# A helical minibinder against a MarR family regulator

A lone phenylalanine sits among the prolines, aliphatic side chains and charges of the binding site on our target, a MarR family transcriptional regulator. Facing it is an 82-residue minibinder.

Target sequence: MANVMSPIVAERIWALPLSGSAVKFLQYLVSRSDFGGTLPVRQKDMAAEYGVTPQAISGLMAPLCDLNIVLRPRSEERNGNSYRLHPLAAKYESPEAMEAAFRASLARIQAGDLPNLKLPTYHQAPPAPTGRPKLQVA

Starting binder: SERFRRLLAEALEAEDPEEVAEELMRLSEEIKDPYLKAYFRFVAYFILSWKATGDEEFREQAEALAESFLEKLERYEEEEAQ

Computed backbone of the complex, before any changes:
């Protein structure tokens, strides 16, 4: 079965306020995730495989968590320190599986059981170094 | 792709988004590529989230995703024609 990558990751990653290191780490997480976003690798083992300290892993996770691309575990729902990918950012075994998961995720977001992704729009970008003025629309 | 753009714009403005969402699902069946079809439906889910929550970020996200989808649809159609 072909891996099906979320359109959020495939088409929108370049517009996210993420460093190149964070983008590379997100690709690593997607690679190691199960379908639907479960991350079976412990954070300690991620650090060893990625070649950094566990503290560095936490630093790479933080900007992804800020956008809700990575979800932190809730203490009442689990007994371990287990991150997961947001279902809207996860990979799936087929487009049909992805659609079903997205529809279920929509219902969870509407019910308040799952936070929505915090995607930036194109209307606000960092100031350009040149400071070129905006063109007027006639 | 003009019908897709018009319907997505109507969905963003509609007071009853579920009726337009069903129209979006029916129109999505004309998309042959399964990934692109799921992508289009994904945009529709963001529109429904807007209307259900009233969160303006959902609308802004849906508008951005819709434009990105339409650009990809146009490229796909050009490749099919060649």
């Amino acid at each position: 079965m072909a891996n099906v990558m979320s359109p959020i990751v495939a088409e929108r990653i370049w517009a996210l306020p993420l460093s190149g290191s964070a983008v590379k780490f997100l690709q690593y997480l997607v690679s190691r995730s199960d379908f639907g976003g479960t991350l079976p690798v412990r954070q300690k083992d991620m650090a060893a495989e990625y070649g950094v300290t566990p503290q560095a892993i936490s630093g790479l996770m933080a900007p992804l968590c800020d956008l809700n691309i990575v979800l932190r575990p809730r203490s009442e729902e689990r007994n371990g320190n287990s991150y997961r990918l947001h279902p809207l950012a996860a990979k799936y075994e087929s487009p049909e599986a992805m659609e079903a998961a997205f529809r279920a995720s929509l219902a969870r977001i509407q019910a308040g059981d799952l936070p929505n992704l915090k995607l930036p729009t194109y209307h606000q970008a960092p100031p350009a170094p040149t400071g070129r003025p905006k063109l007027q629309v006639a | 792709s003009e019908r897709f753009r018009r319907l997505l714009a109507e969905a963003l403005e509609a007071e009853d988004p579920e009726e337009v969402a069903e129209e979006l699902m029916r129109l999505s069946e004309e998309i042959k590529d399964p990934y692109l079809k799921a992508y289009f439906r994904f945009v529709a889910y963001f529109i429904l989230s807007w209307k259900a929550t009233g969160d303006e970020e959902f609308r802004e996200q849906a508008e951005a995703l819709a434009e990105s989808f339409l650009e990809k649809l146009e490229r796909y159609e050009e490749e099919e024609a060649q």

Every structure and outcome here is a computed prediction, not a laboratory measurement.

Helix 3 of the binder places F42 against that phenylalanine, target F102, and sets R41 and Y45 against target E99. Helix 4 runs from the target loop around N116 to target E11 and R12. Mutations always refer to the binder, and each trial is compared with the incumbent, the best design so far.

## Helix 3 and the target's nonpolar patch

Trial 1 is P34H+Y35W, which basically pushes predicted binding downward. In the incumbent, P34 rests on target P95, and Y35 lies against target V4, P7 and M98. Both replacements are larger and may crowd this end of helix 3, but the variant cannot be placed reliably, so its contacts are unknown.

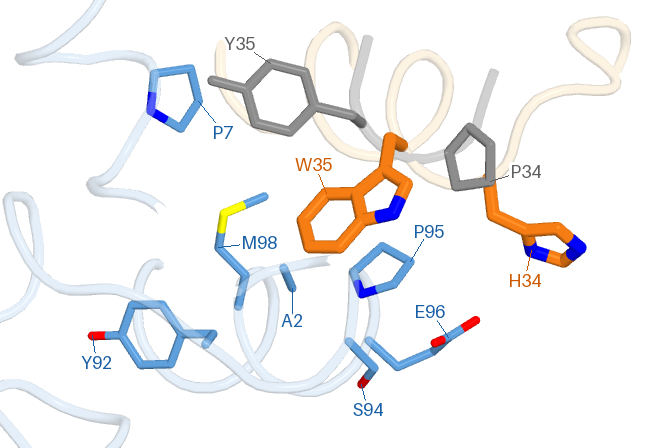
P34H+Y35W near target P7, P95 and M98, with old side chains gray, new ones orange and target residues blue. The close-ups each come from a single predicted structure, whose polar contacts are dashed; some don't hold up in repeat predictions, and the text doesn't count them.

In trial 2, the affinity of R41F+Q61K is estimated to be far lower than the incumbent's. Binder R41 forms a salt bridge with target E99, while Q61, on helix 4, touches target L119 and hydrogen-bonds to the backbone of L117. No dependable pose emerges. Phenylalanine cannot keep the salt bridge, and lysine brings charge beside a leucine, so either could be responsible.

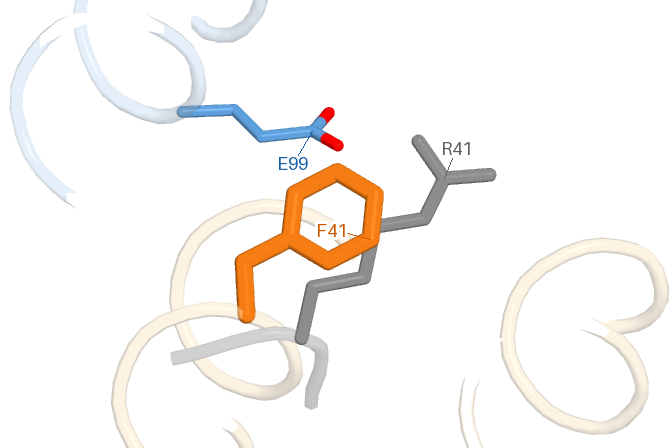
R41F beside target E99, with the variant laid onto the incumbent's pose.

With F42G+Y45D+F46M+F58Q introduced in trial 3, modelled affinity falls steeply. Binder F42 ordinarily contacts target P7, I8, L88 and F102, and Y45 hydrogen-bonds to target E99 while lying along R103 and L106. Binder F46 grazes target L88, N116 and L119, and F58 meets target I109 and N116. Removing all these rings probably strips away too much nonpolar surface, and the variant's position is unresolved.

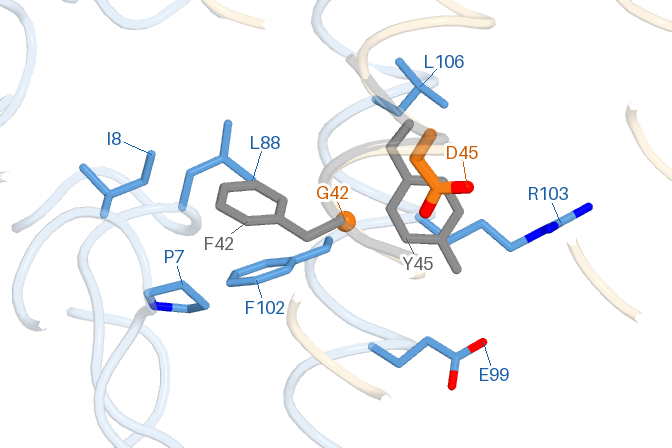
F42G+Y45D overlaid on the incumbent's pose, near target P7, E99, F102 and R103.

## Helix 4 and the target's charged edge

Trial 4 brings Q61M+K72Q, and the computed verdict is a severely impaired binder, with no trustworthy pose. Methionine gives up the hydrogen bond to target L117, although it could suit neighboring L119. Glutamine removes the charge that pairs binder K72 with target E11. That salt bridge is a plausible cause, but the mutations are not separated.

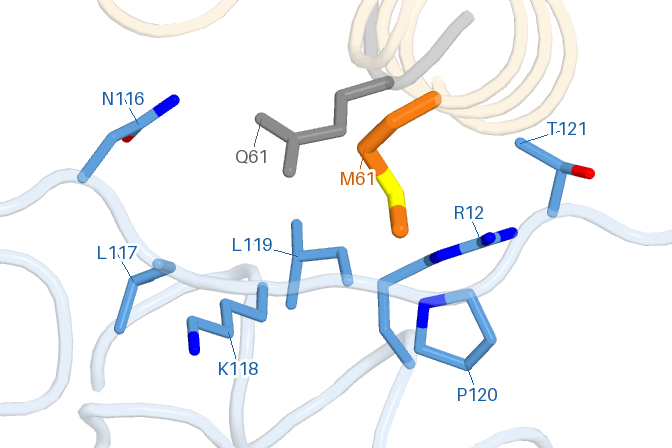
Q61M overlaid on the incumbent's pose, beside target N116, L117 and L119.

Trial 5, Y39F+L65N, should lower affinity greatly in silico. Binder Y39 leans from helix 3 onto target P7 and E11, and L65 lies against target R12. Phenylalanine keeps the ring, whereas asparagine replaces a nonpolar side chain with a short polar one. Since an arginine's carbon stem offers nonpolar surface, L65N is a reasonable suspect, though there is no reliable complex to check.

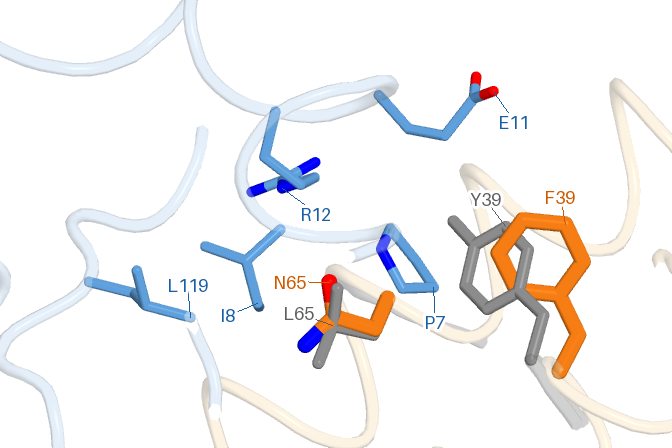
Y39F+L65N overlaid on the incumbent's pose, near target P7, E11 and R12.

Trial 6 combines Y39F+F58Q+L65Y+K72E and is predicted to disfavor complex formation strongly. The new contacts are uncertain, but K72E would set a negative charge opposite target E11, its former salt-bridge partner. The binder also loses a ring beside target I109 and gains bulk beside R12, so several penalties may add up.

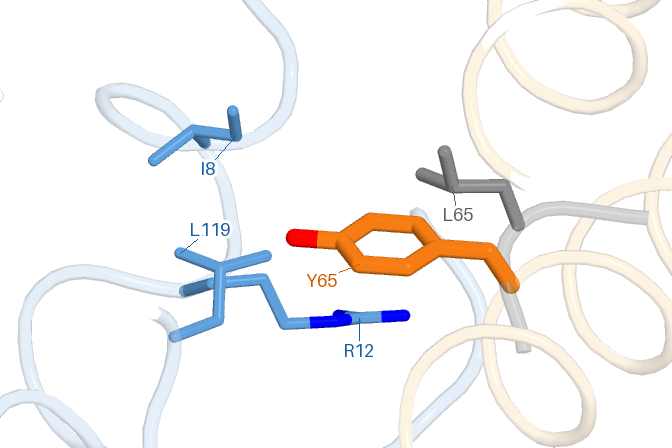
L65Y with target I8, R12 and L119.

Trial 7, E60A+S68K, basically moves predicted binding nowhere. Binder E60 has no steady partner, whereas A60 touches target T121, and position 68 switches from target R12 to E11. The pose shifts: binder S49 and D55 gain hydrogen bonds to target Q110 and N116, and F58 reaches target L106, but Q61 loses its backbone hydrogen bond. Gains and losses may cancel, and the starting design remains the incumbent.

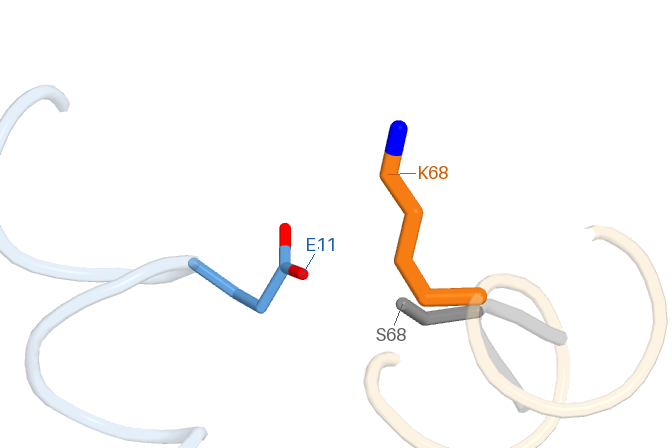
S68K beside target E11, with the old binder laid onto the new pose.

## The margins of the interface

In trial 8, the affinity of A38E+F46Y+L48I+S49L is estimated to be far below the incumbent's. These helix 3 positions make only glancing contacts: A38 with target P95 and M98, F46 around target L88, and L48 and S49 near target Q110. Light contact need not mean spare room, and E38 would also bring negative charge near target E99. Without a credible pose, neither explanation can be confirmed.

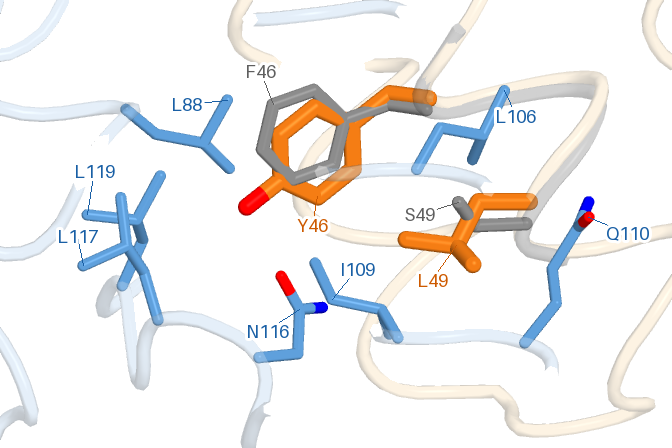
F46Y+S49L overlaid on the incumbent's pose, near target L88, L106, Q110 and L119.

With L48R+Q61D introduced in trial 9, expected affinity drops sharply, and no clear binding arrangement appears. Binder L48 only brushes target Q110, so its contacts explain little. Aspartate at 61 is shorter than glutamine and puts a charge near target L119 and the loop backbone, where shedding water may be costly.

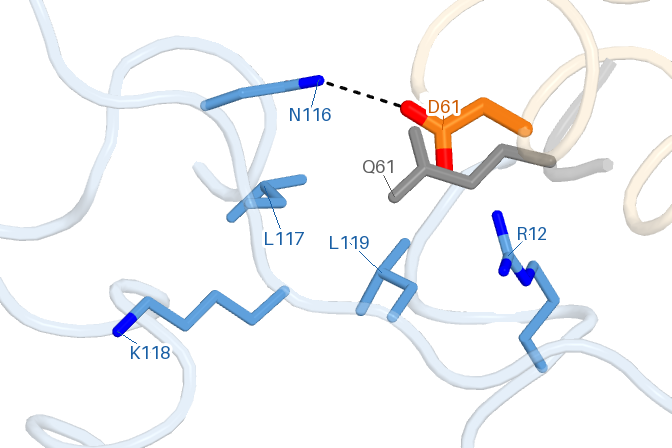
Q61D with target R12, N116, L117 and L119.

For trial 10, A38R+R41S+E60R+S68G, the computed verdict is a much poorer binder. Serine cannot replace the salt bridge from binder R41 to target E99, and arginine at 38 may be too large beside target P95 and M98. Glycine at 68 removes the side chain that meets target R12. The variant has no settled placement, and the blame cannot be divided.

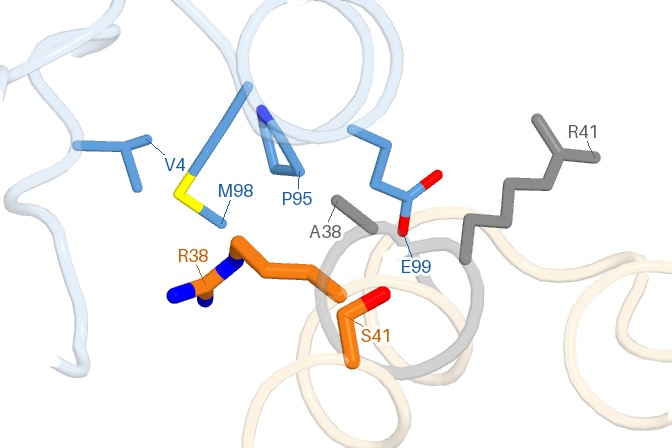
A38R+R41S with target V4, P95, M98 and E99.

In silico, trial 11's F46K+E60D should lower affinity substantially. Position 60 has no steady target contact and keeps its charge, which directs suspicion to position 46. Although binder F46 only skims target L88 and L119, lysine would introduce a charge into that nonpolar neighborhood. This remains an inference, since the new pose is undetermined.

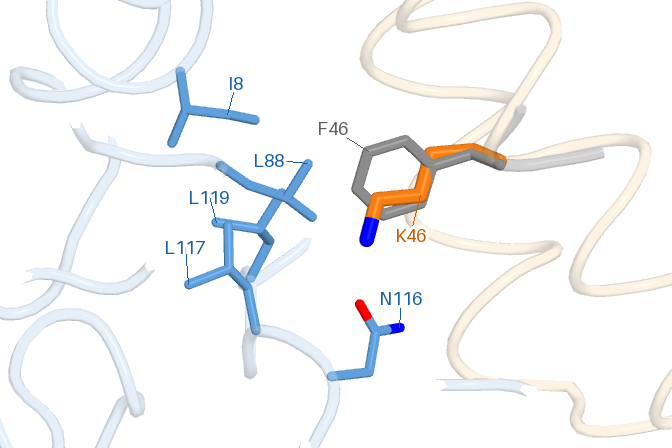
F46K overlaid on the incumbent's pose, among target I8, L88 and L119.

Trial 12, L48A+S68R, likely disfavors complex formation, according to the prediction. Alanine trims a marginal contact with target Q110, and arginine at 68 could be attracted by target E11 or repelled by R12. Lysine is tolerated here in trial 7, so charge alone is a poor explanation. With no reliable pose, the cause stays open.

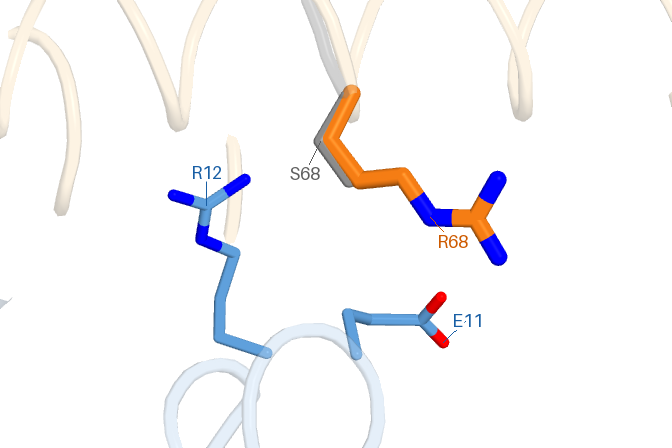
S68R overlaid on the incumbent's pose, beside target E11 and R12.

## Around target P95, F102 and L119

Trial 13, A38V+A64G, basically pushes predicted binding upward. Where alanine hardly reaches the target, V38 sits against P95 and E99; position 64, on helix 4, only grazes target R12 before and after. The pose shifts, giving binder S49 and D55 hydrogen bonds to target Q110 and N116. Binder F42 trades target I8 and L88 for M98, and R41 loses its packing against target E99.

Valine plausibly fills a small gap unsuited to the longer, charged glutamate and arginine, although A64G may contribute too. Both mutations enter the new incumbent.

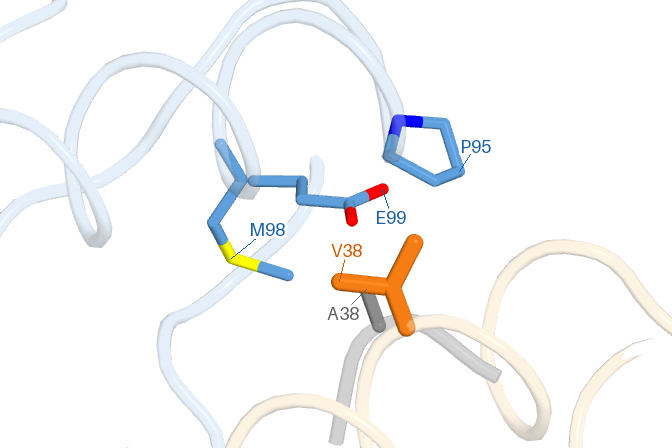
A38V with target P95, M98 and E99.

In trial 14, the affinity of Y39M+F42M is estimated to be higher than that of this incumbent. M39 retains the contacts with target P7 and E11. M42 keeps target P7 and F102 but lets go of M98 and E99. Elsewhere, binder Y35 gains contact with target P7, Q61 hydrogen-bonds to target N116, and F46 leaves target L88.

The contacts alone do not explain the gain. Perhaps flexible methionines let helix 3 settle while preserving nonpolar surface that glycine at 42 cannot supply. Both are carried forward.

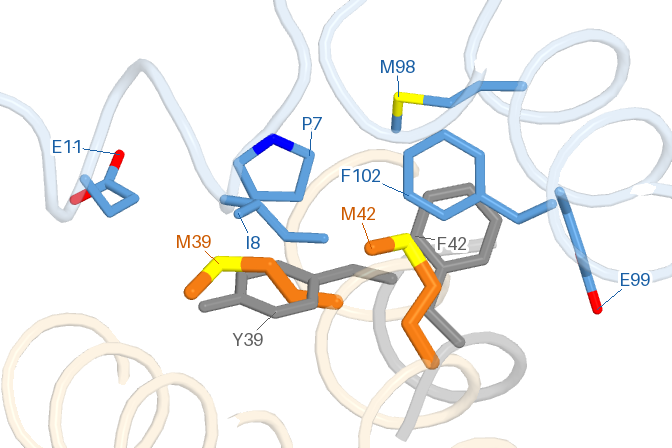
Y39M+F42M with target P7, E11, M98 and F102.

With P34A+A52E+E60H+Q61L introduced in trial 15, modelled affinity rises. A34 still meets target P95, E52 just reaches target Q110, and H60 keeps the contact with target T121 that E60 makes in the incumbent. L61 gives up the hydrogen bond to target N116 but lies against both I8 and L119.

This suggests that position 61 suits a nonpolar side chain, consistent with the losses involving lysine and aspartate. The methionine variant may have suffered from its different shape or from the accompanying K72Q. No mutation is isolated here, and all four join the incumbent.

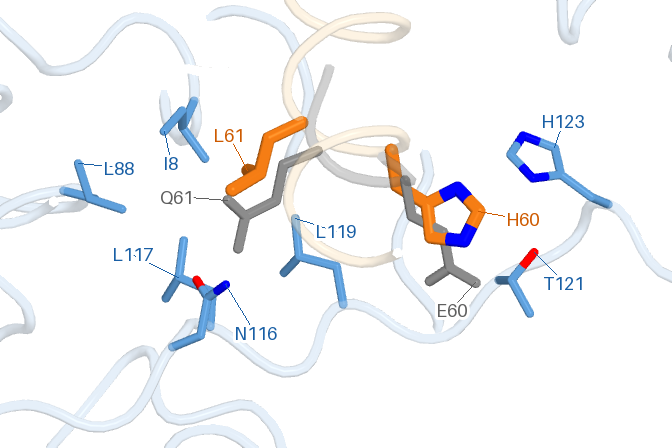
E60H+Q61L with target I8, N116, L119 and T121.

Trial 16 is V38A+S49V, and the predicted verdict is an impaired binder. Alanine at 38 keeps target P95 but no longer reaches E99. V49 touches target L106 and Q110 but cannot make serine's hydrogen bond to Q110. Binder T53 also loses target Q110, while Y35 picks up target P95. Either the smaller side chain at 38 or the missing hydrogen bond could explain the decline, and the incumbent stands.

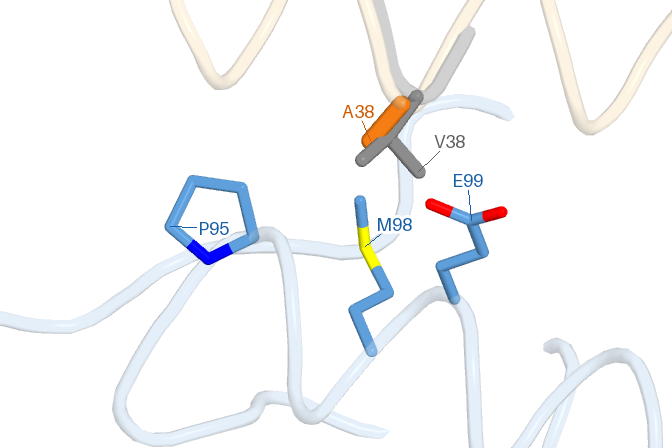
V38A with target P95, M98 and E99.

## The whole interface

The best design is the one from trial 15, carrying P34A+A38V+Y39M+F42M+A52E+E60H+Q61L+A64G. It is predicted to bind far better than the start, and its interface is modelled with confidence.

Final binder: SERFRRLLAEALEAEDPEEVAEELMRLSEEIKDAYLKVMFRMVAYFILSWKETGDEEFRHLAEGLAESFLEKLERYEEEEAQ

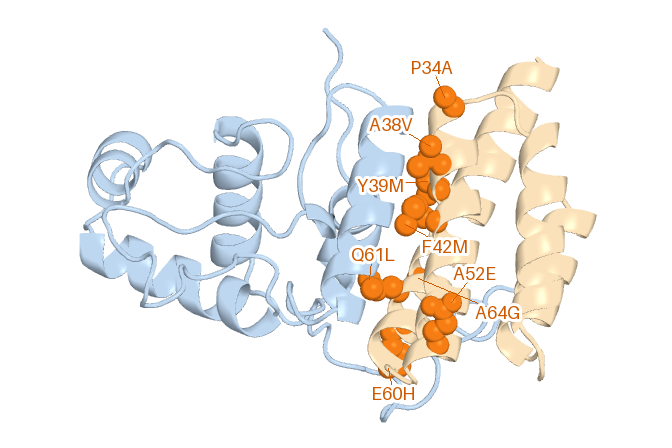
The final complex, with the target pale blue, the binder pale orange and side chains that differ from the start as orange spheres.

The predictions favor a nonpolar binder face built from moderately sized side chains: valine at 38 against target P95 and E99, methionines at 39 and 42 against target P7 and F102, and leucine at 61 against target I8 and L119. Binder Y35, Y45, F46 and F58 supply aromatic packing around them, and L65 now rests on target P7.

Around this face, the favored design keeps matched polar partners. Binder R41, E67 and K72 form salt bridges with target E99, R12 and E11, respectively, while binder Y45, S49 and D55 hydrogen-bond to target E99, Q110 and N116.

The predictions disfavor variants that put charge at 38, 46 or 61, remove the positive charge at 41 or 72, enlarge 34 and 35 together, or strip several aromatic rings at once. Because every trial combines mutations, these preferences are firmer for the combinations than for any single position.